Editing an antibody Fv against a lipoyl-binding domain

The target is a bacterial lipoyl-binding domain-containing protein.

Target sequence: MEKITVKIPQMGLTTEEVTLDEWLVSEGDSVSAGDVLANLQADKAIIELEAPIAGTVVELLVPADDEELLEIGAPVAILDC

Starting Fv, with each chain numbered sequentially: VH: QVQLQESGPGLVKPSETLSLTCTVSGFPVSNMAMHWVRQAPGKGLEWLGVINRKGRTTYNTPFTSRLTISVDTSKNQFSLKLSSVTAADTAVYYCARQGNYVIDHWGQGTLVTVSS VL: EIVLTQSPDFQSVTPKEKVTITCRASQSVGYRLHWYQQKPDQSPKLLIKHASLLESGIPSRFSGSGSGTDFTLTINSLEAEDAATYYCQQNRSSPWTFGQGTKLEIK

This is the structural model for those sequences.
């Protein structure tokens, strides 16, 4: 089995930081590629963080907390594939 | 480039208040959570507390009655006050930045000695 | 409070050897376990985040593994500049806690 780290994706040329507003999955959930894991806030837009591959959610590394800025590439979850 | 520098008196008398300032450059203090951590001579690291970018504080349990962490955004500084100090509070005090929910940068540290 | 216990407390090591340091948590921290290096008279420096993710600028001879309660920091070919004290740190729950440290010295 392989562990995959889910990271904040590049979301355009100027976006460098986001907040993670809400987790839509829990540890232990099964997901398919493209399933929405979380809602991110980038400036004035809500953006969906999607699972890059099918797997089981092992851990959510950061809280759903709009009080902290997360950089592009920040690790936020681990999947077991 | 991120830089953090602690400053304050190196010597504090017992029962008085220890007061330190962390001057920050390379980012605004209002953008990230900031931590204080201390290290008694020859000992390990002890987490004291954090102030998040919205000004909310969380303190380690033994310090909840004595510790205040605050921020001054106009000076790009944040501060520690520890009241009613004893010799057990002698330590090197570090300020530290939290990036992406991990402490990723530390100041150089400042030694504070509590001596009668 | 989650207690982190490192082993060994102290190790005298020979350059180019493989070094393993362990960290055991009193309850599960998942992957929220980080490693710091503190050289003499210096502040701590982040080496590894989230159990196994190497921080930018850290040499690849450093690696981390584990999850839950048992974690390992490995230095695959020790260099003289690796003499330092190493700390594990958890942020799964408040208060954030550090292990007691493992001091490495060069023989």

Every structure and binding outcome here is a computer prediction, not a measurement.

The first trial pairs heavy-chain R56H with light-chain R32Q. R56 only grazes target E67, while R32 forms a salt bridge with target E59, hydrogen bonds to the L60 backbone and rests against L61. The variant likely binds on par with the starting design, which remains the incumbent, the best design so far. H56 makes no lasting contact, and Q32 stays against target L61 and hydrogen bonds to its backbone. A neutral side chain may be enough at light-chain 32 if it still reaches the target backbone.

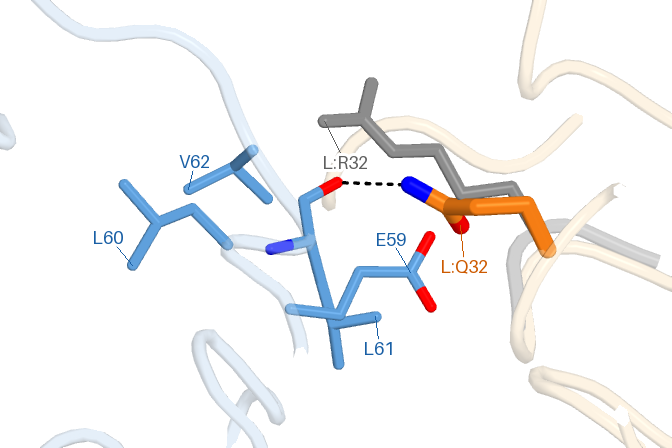
Light-chain R32Q, with the old side chain in gray, the new one in orange and target E59, L60, L61 and V62 in blue. Each close-up shows one of several predicted models, with close polar atoms joined by dashes; some don't hold up in repeat predictions, and the text doesn't count them.

Light-chain N91R changes a CDR-L3 residue that has no stable contact with the target. The edit is predicted to leave binding as it is. The arginine finds no partner either, which may be why extra positive charge brings nothing, even against an acidic target.

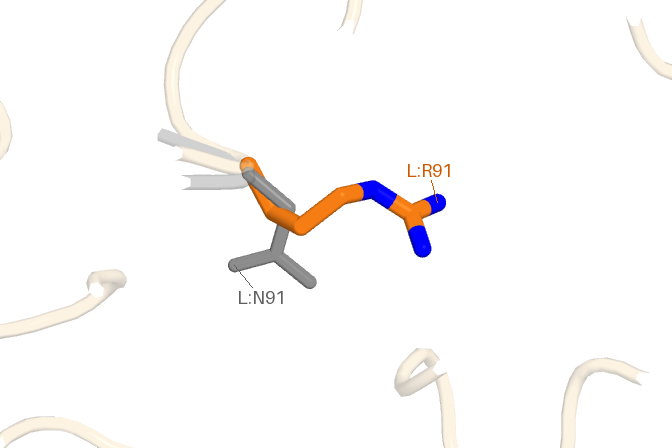
Light-chain N91R, with no target residue near enough to draw.

Heavy-chain G99L puts a side chain on a CDR-H3 glycine that makes no consistent contact. The predicted result is a gain in binding, and this variant becomes the incumbent. L99 lies against target E71. Glutamate has a short hydrocarbon stretch before its charged tip, and the leucine probably covers surface that glycine leaves open.

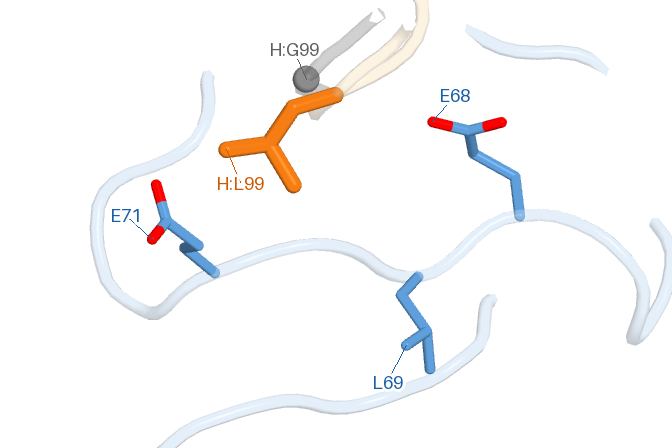
Heavy-chain G99L beside target E68, L69 and E71.

Heavy-chain R53Y replaces a CDR-H2 arginine that hydrogen bonds to the backbone of target D66 and E67 and leans on E67 and L69. This is likely about as good a binder as the incumbent, so the edit is not kept. The tyrosine only brushes target E67, but heavy-chain R56 picks up a salt bridge with target D65, which may offset the lost contacts.

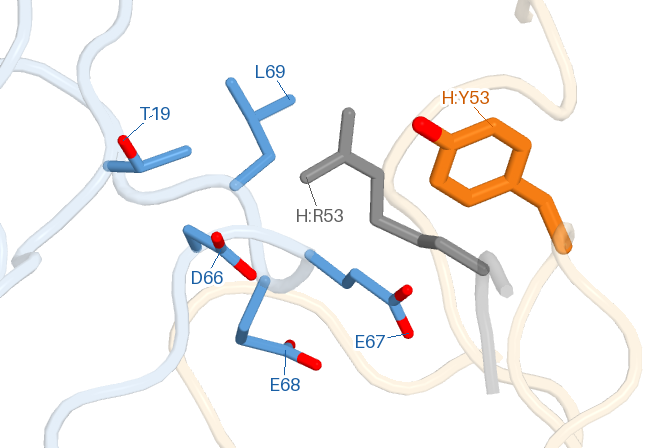
Heavy-chain R53Y near target D66, E67, E68 and L69.

Heavy-chain Y101L alters a CDR-H3 tyrosine that sits against target V62, P63 and E68 and hydrogen bonds to E68 through its own backbone. The edit is expected to weaken binding and is dropped. Leucine keeps that bond and touches target L61, V62 and E68, but loses P63. Aromatic rings stack well on proline, so the missing ring is a plausible cause. Light-chain R92 also loses its salt bridges to target E27 and E59.

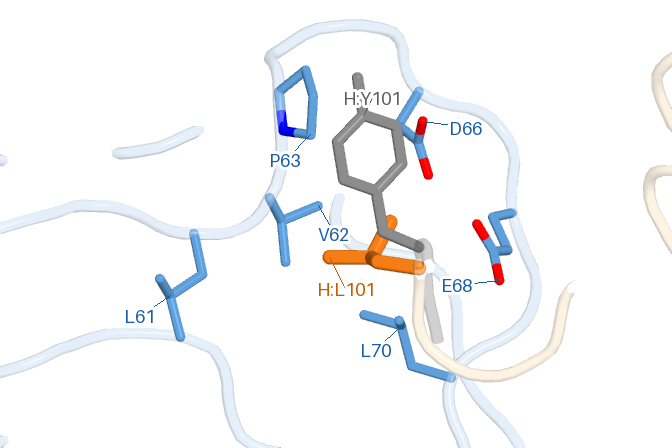
Heavy-chain Y101L among target L61, V62, P63 and E68.

Heavy-chain Q98H and light-chain R32K come together. Q98 touches and hydrogen bonds to target E68, while R32 engages target E59, L61 and the L60 backbone. The computed call is a gain in binding, and both edits join the incumbent. H98 and K32 preserve those interactions. Nearby, heavy-chain F27 and L99 now reach target L69 and heavy-chain N100 reaches target L70, although CDR-H3 gives up backbone hydrogen bonds to target E68. The loops may be settling into a closer fit, but neither edit can be credited alone.

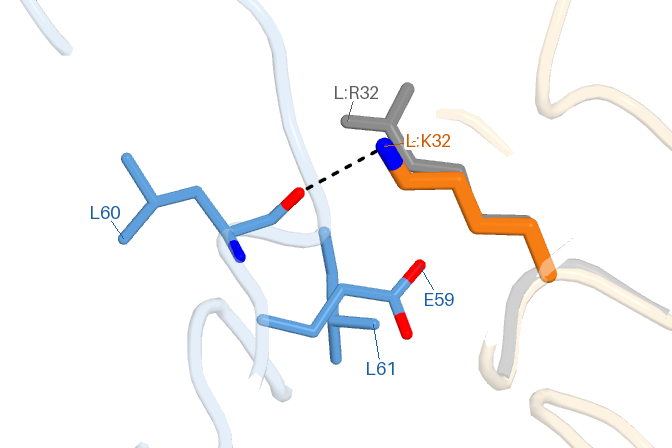
Light-chain R32K beside target E59, L60 and L61.

Heavy-chain Y101R swaps the ring lying on target V62, P63 and E68 for a flexible, positively charged side chain. The variant is likely a far poorer binder than the incumbent. Arginine touches the same residues and even adds a salt bridge with target E68, so its own contacts do not explain the drop. It may be a poor substitute for the ring's shape, and heavy-chain F27 and N100 lose their packing against target L69 and L70, respectively.

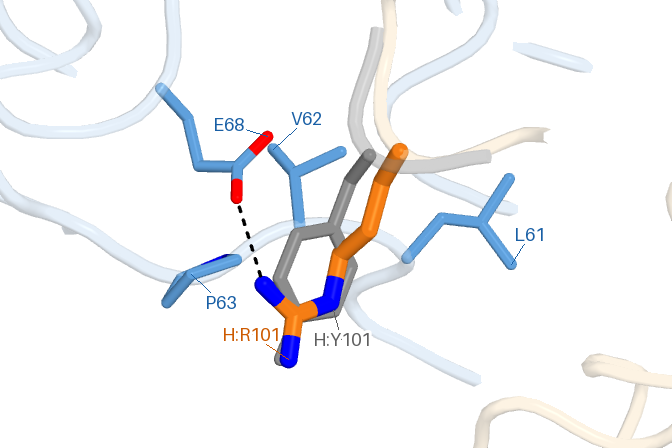
Heavy-chain Y101R with target L61, V62, P63 and E68.

Heavy-chain Y101E puts a negative charge in place of the same tyrosine, over target V62, P63 and E68. This is predicted to weaken binding greatly. No reliable bound structure emerges, so there are no new contacts to read. A carboxylate would presumably be unwelcome on a nonpolar patch next to another glutamate.

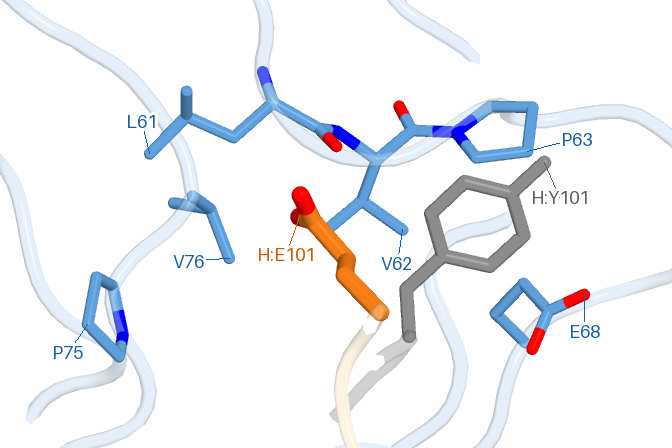
Heavy-chain Y101E overlaid on the incumbent's pose, near target L61, V62, P63 and E68.

Heavy-chain H98T and N100Y are tried as a pair. H98 hydrogen bonds to and rests on target E68. N100 pairs backbone to backbone with target L69, nestles against L70, E71 and A74, and hydrogen bonds to both the side chain and backbone of E71. The prediction is a large loss of binding. T98 keeps its hydrogen bond but not its packing, while Y100 loses the bonds to the backbone of target L69 and E71. Tyrosine may be too bulky to reproduce asparagine's geometry, though either edit could contribute.

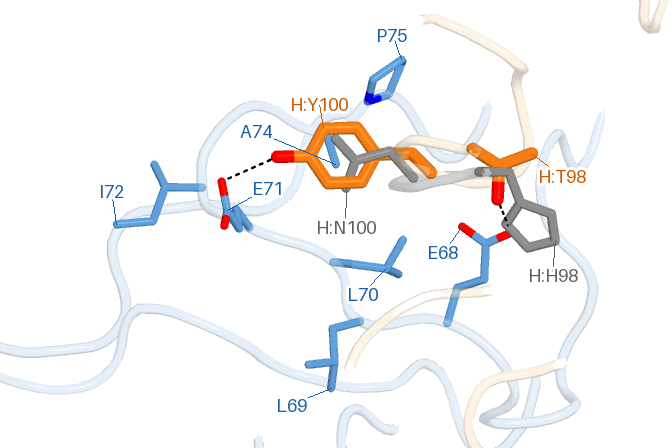
Heavy-chain H98T and N100Y with target E68, L69, L70, E71 and A74.

Light-chain L53F enlarges a CDR-L2 residue that rests on target P75. Predicted binding is level with the incumbent, and leucine stays. Phenylalanine holds on to target P75 and also reaches T5, which suggests there is room for a ring here but little reward for it.

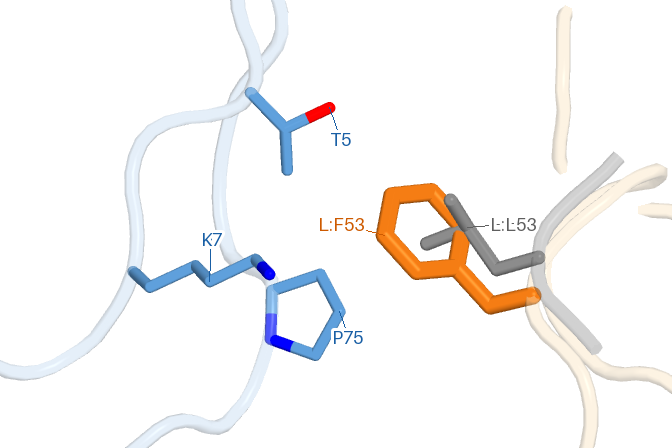
Light-chain L53F near target T5, K7 and P75.

Heavy-chain R56N is combined with light-chain K32I. R56 has no stable contact in the incumbent, whereas K32 lies against target E59 and L61, forms a salt bridge with E59 and hydrogen bonds to the L60 backbone. Together the edits are expected to weaken binding sharply. N56 gains a hydrogen bond to target E67, while I32 keeps the packing but loses both polar interactions. Since glutamine is tolerated at light-chain 32, the lost backbone bond may matter more than the lost charge, although neither trial isolates that position.

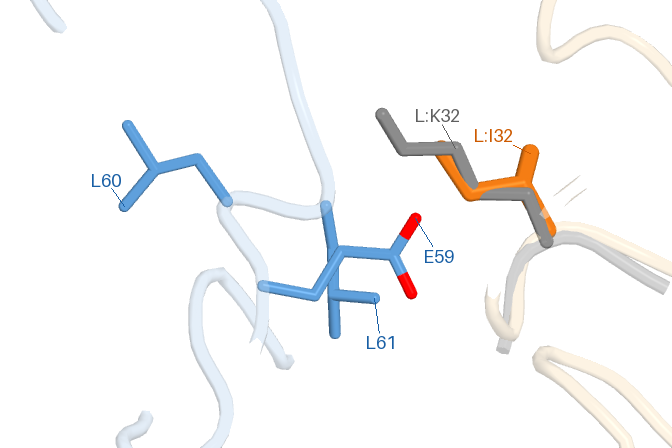
Light-chain K32I beside target E59, L60 and L61.

Heavy-chain N100L replaces the asparagine that bonds to target L69 and E71 and touches L70 and A74. The modelled outcome is a large loss of binding, and the variant cannot be placed on the target with confidence. Leucine is close to asparagine in size, but its side chain cannot hydrogen bond, so the amide's grip on target E71 probably helps anchor the loop.

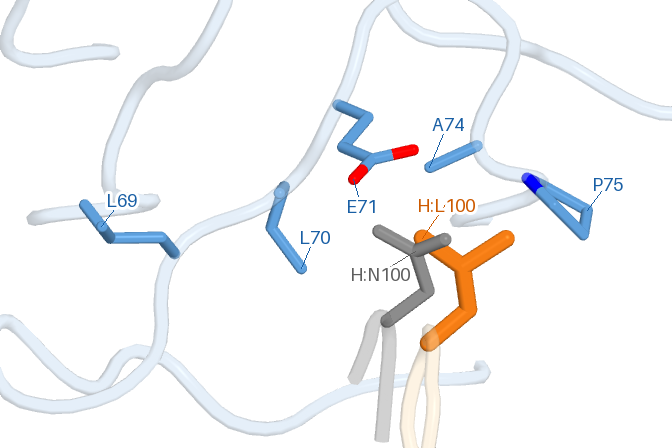
Heavy-chain N100L with target L69, L70, E71 and A74.

Light-chain S52D adds a negative charge at a CDR-L2 position with no regular target contact. The call is a predicted gain in binding, and the edit is carried into the incumbent. D52 forms a salt bridge with target K3. The target is acidic overall, but this local pairing with a lysine likely accounts for the benefit.

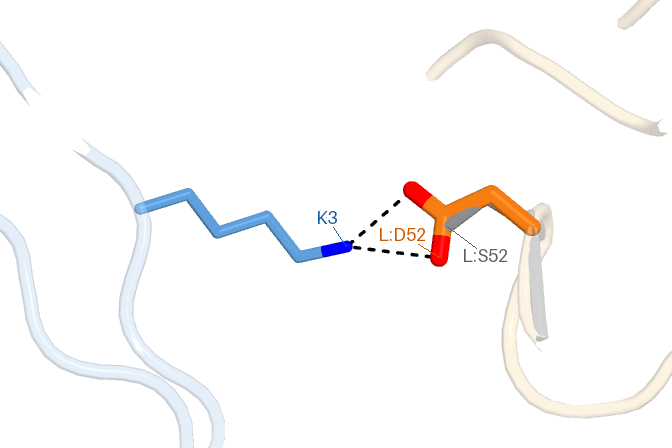
Light-chain S52D beside target K3.

Heavy-chain H98N and L99T shrink neighboring side chains. H98 bonds to and rests on target E68, and L99 covers target L69 and E71. The pair is predicted to weaken binding. N98 only skims target E68, T99 touches E71 but not L69, and heavy-chain N100 loses its backbone pairing with target L69. The smaller residues probably support the loop less well, though their effects cannot be separated.

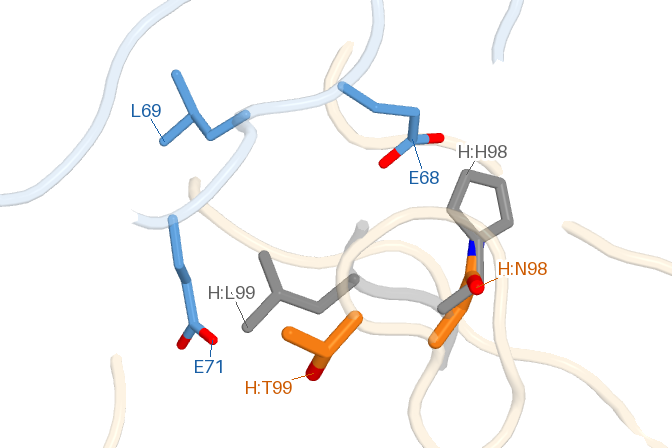
Heavy-chain H98N and L99T with target E68, L69 and E71.

Light-chain Y31N changes a CDR-L1 tyrosine that lies across target K3 and I78 and hydrogen bonds to E59 through its own backbone. The computed result is a large loss of binding. Asparagine keeps the backbone bond and the contact with target I78, and adds a side-chain bond to E59, but no longer touches K3. Heavy-chain H98 also loses its packing against target E68. The extra hydrogen bond apparently cannot replace the ring's broad surface.

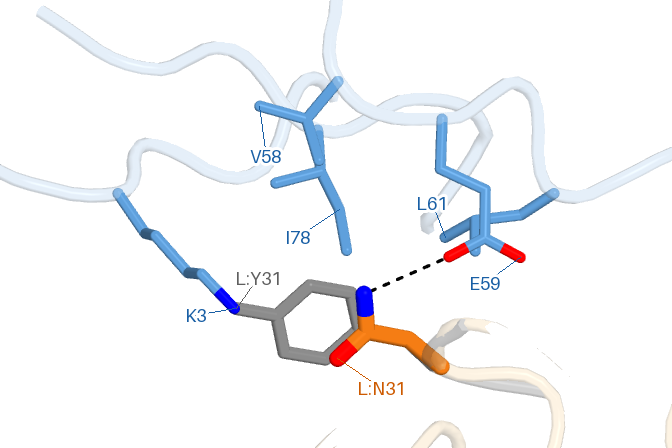
Light-chain Y31N among target K3, V58, E59 and I78.

The best design overall carries heavy-chain Q98H and G99L with light-chain R32K and S52D. It is predicted to bind far better than the start, and its interface is modelled with confidence.

Final Fv: VH: QVQLQESGPGLVKPSETLSLTCTVSGFPVSNMAMHWVRQAPGKGLEWLGVINRKGRTTYNTPFTSRLTISVDTSKNQFSLKLSSVTAADTAVYYCARHLNYVIDHWGQGTLVTVSS VL: EIVLTQSPDFQSVTPKEKVTITCRASQSVGYKLHWYQQKPDQSPKLLIKHADLLESGIPSRFSGSGSGTDFTLTINSLEAEDAATYYCQQNRSSPWTFGQGTKLEIK

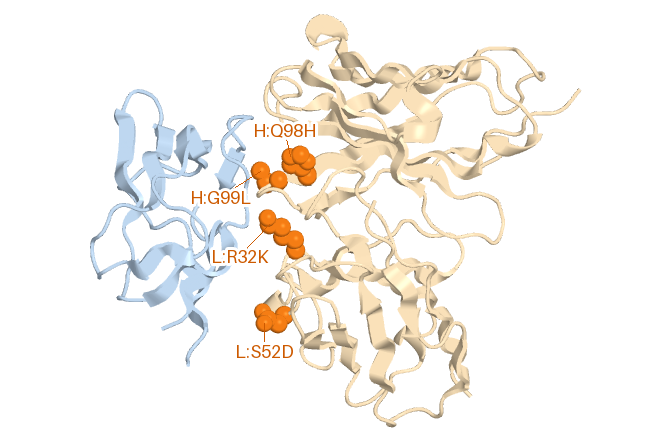
The final complex, with the target in pale blue, the binder in pale orange and the side chains that differ from the start as orange spheres.

Against this target, the predictions favor a CDR-H3 fitted closely to the stretch from target E68 to E71. On the heavy chain, that means asparagine at 100 to hydrogen bond with target E71, leucine at 99 to cover target L69 and E71, and tyrosine at 101 over target V62 and P63. Heavy-chain 98 appears to suit a residue such as histidine that both bonds to and lies against target E68.

On the light chain, they favor an aromatic ring at 31 against target K3 and I78, an aspartate at 52 to pair with target K3, and probably a hydrogen-bond donor such as lysine at 32 to reach the target backbone. Heavy-chain 53 and light-chain 53 and 91 accept the replacements tried without predicted benefit. The changes to avoid are trading heavy-chain Y101 or light-chain Y31 for a smaller or charged residue, and putting a nonpolar side chain at heavy-chain 100 or, less certainly, light-chain 32.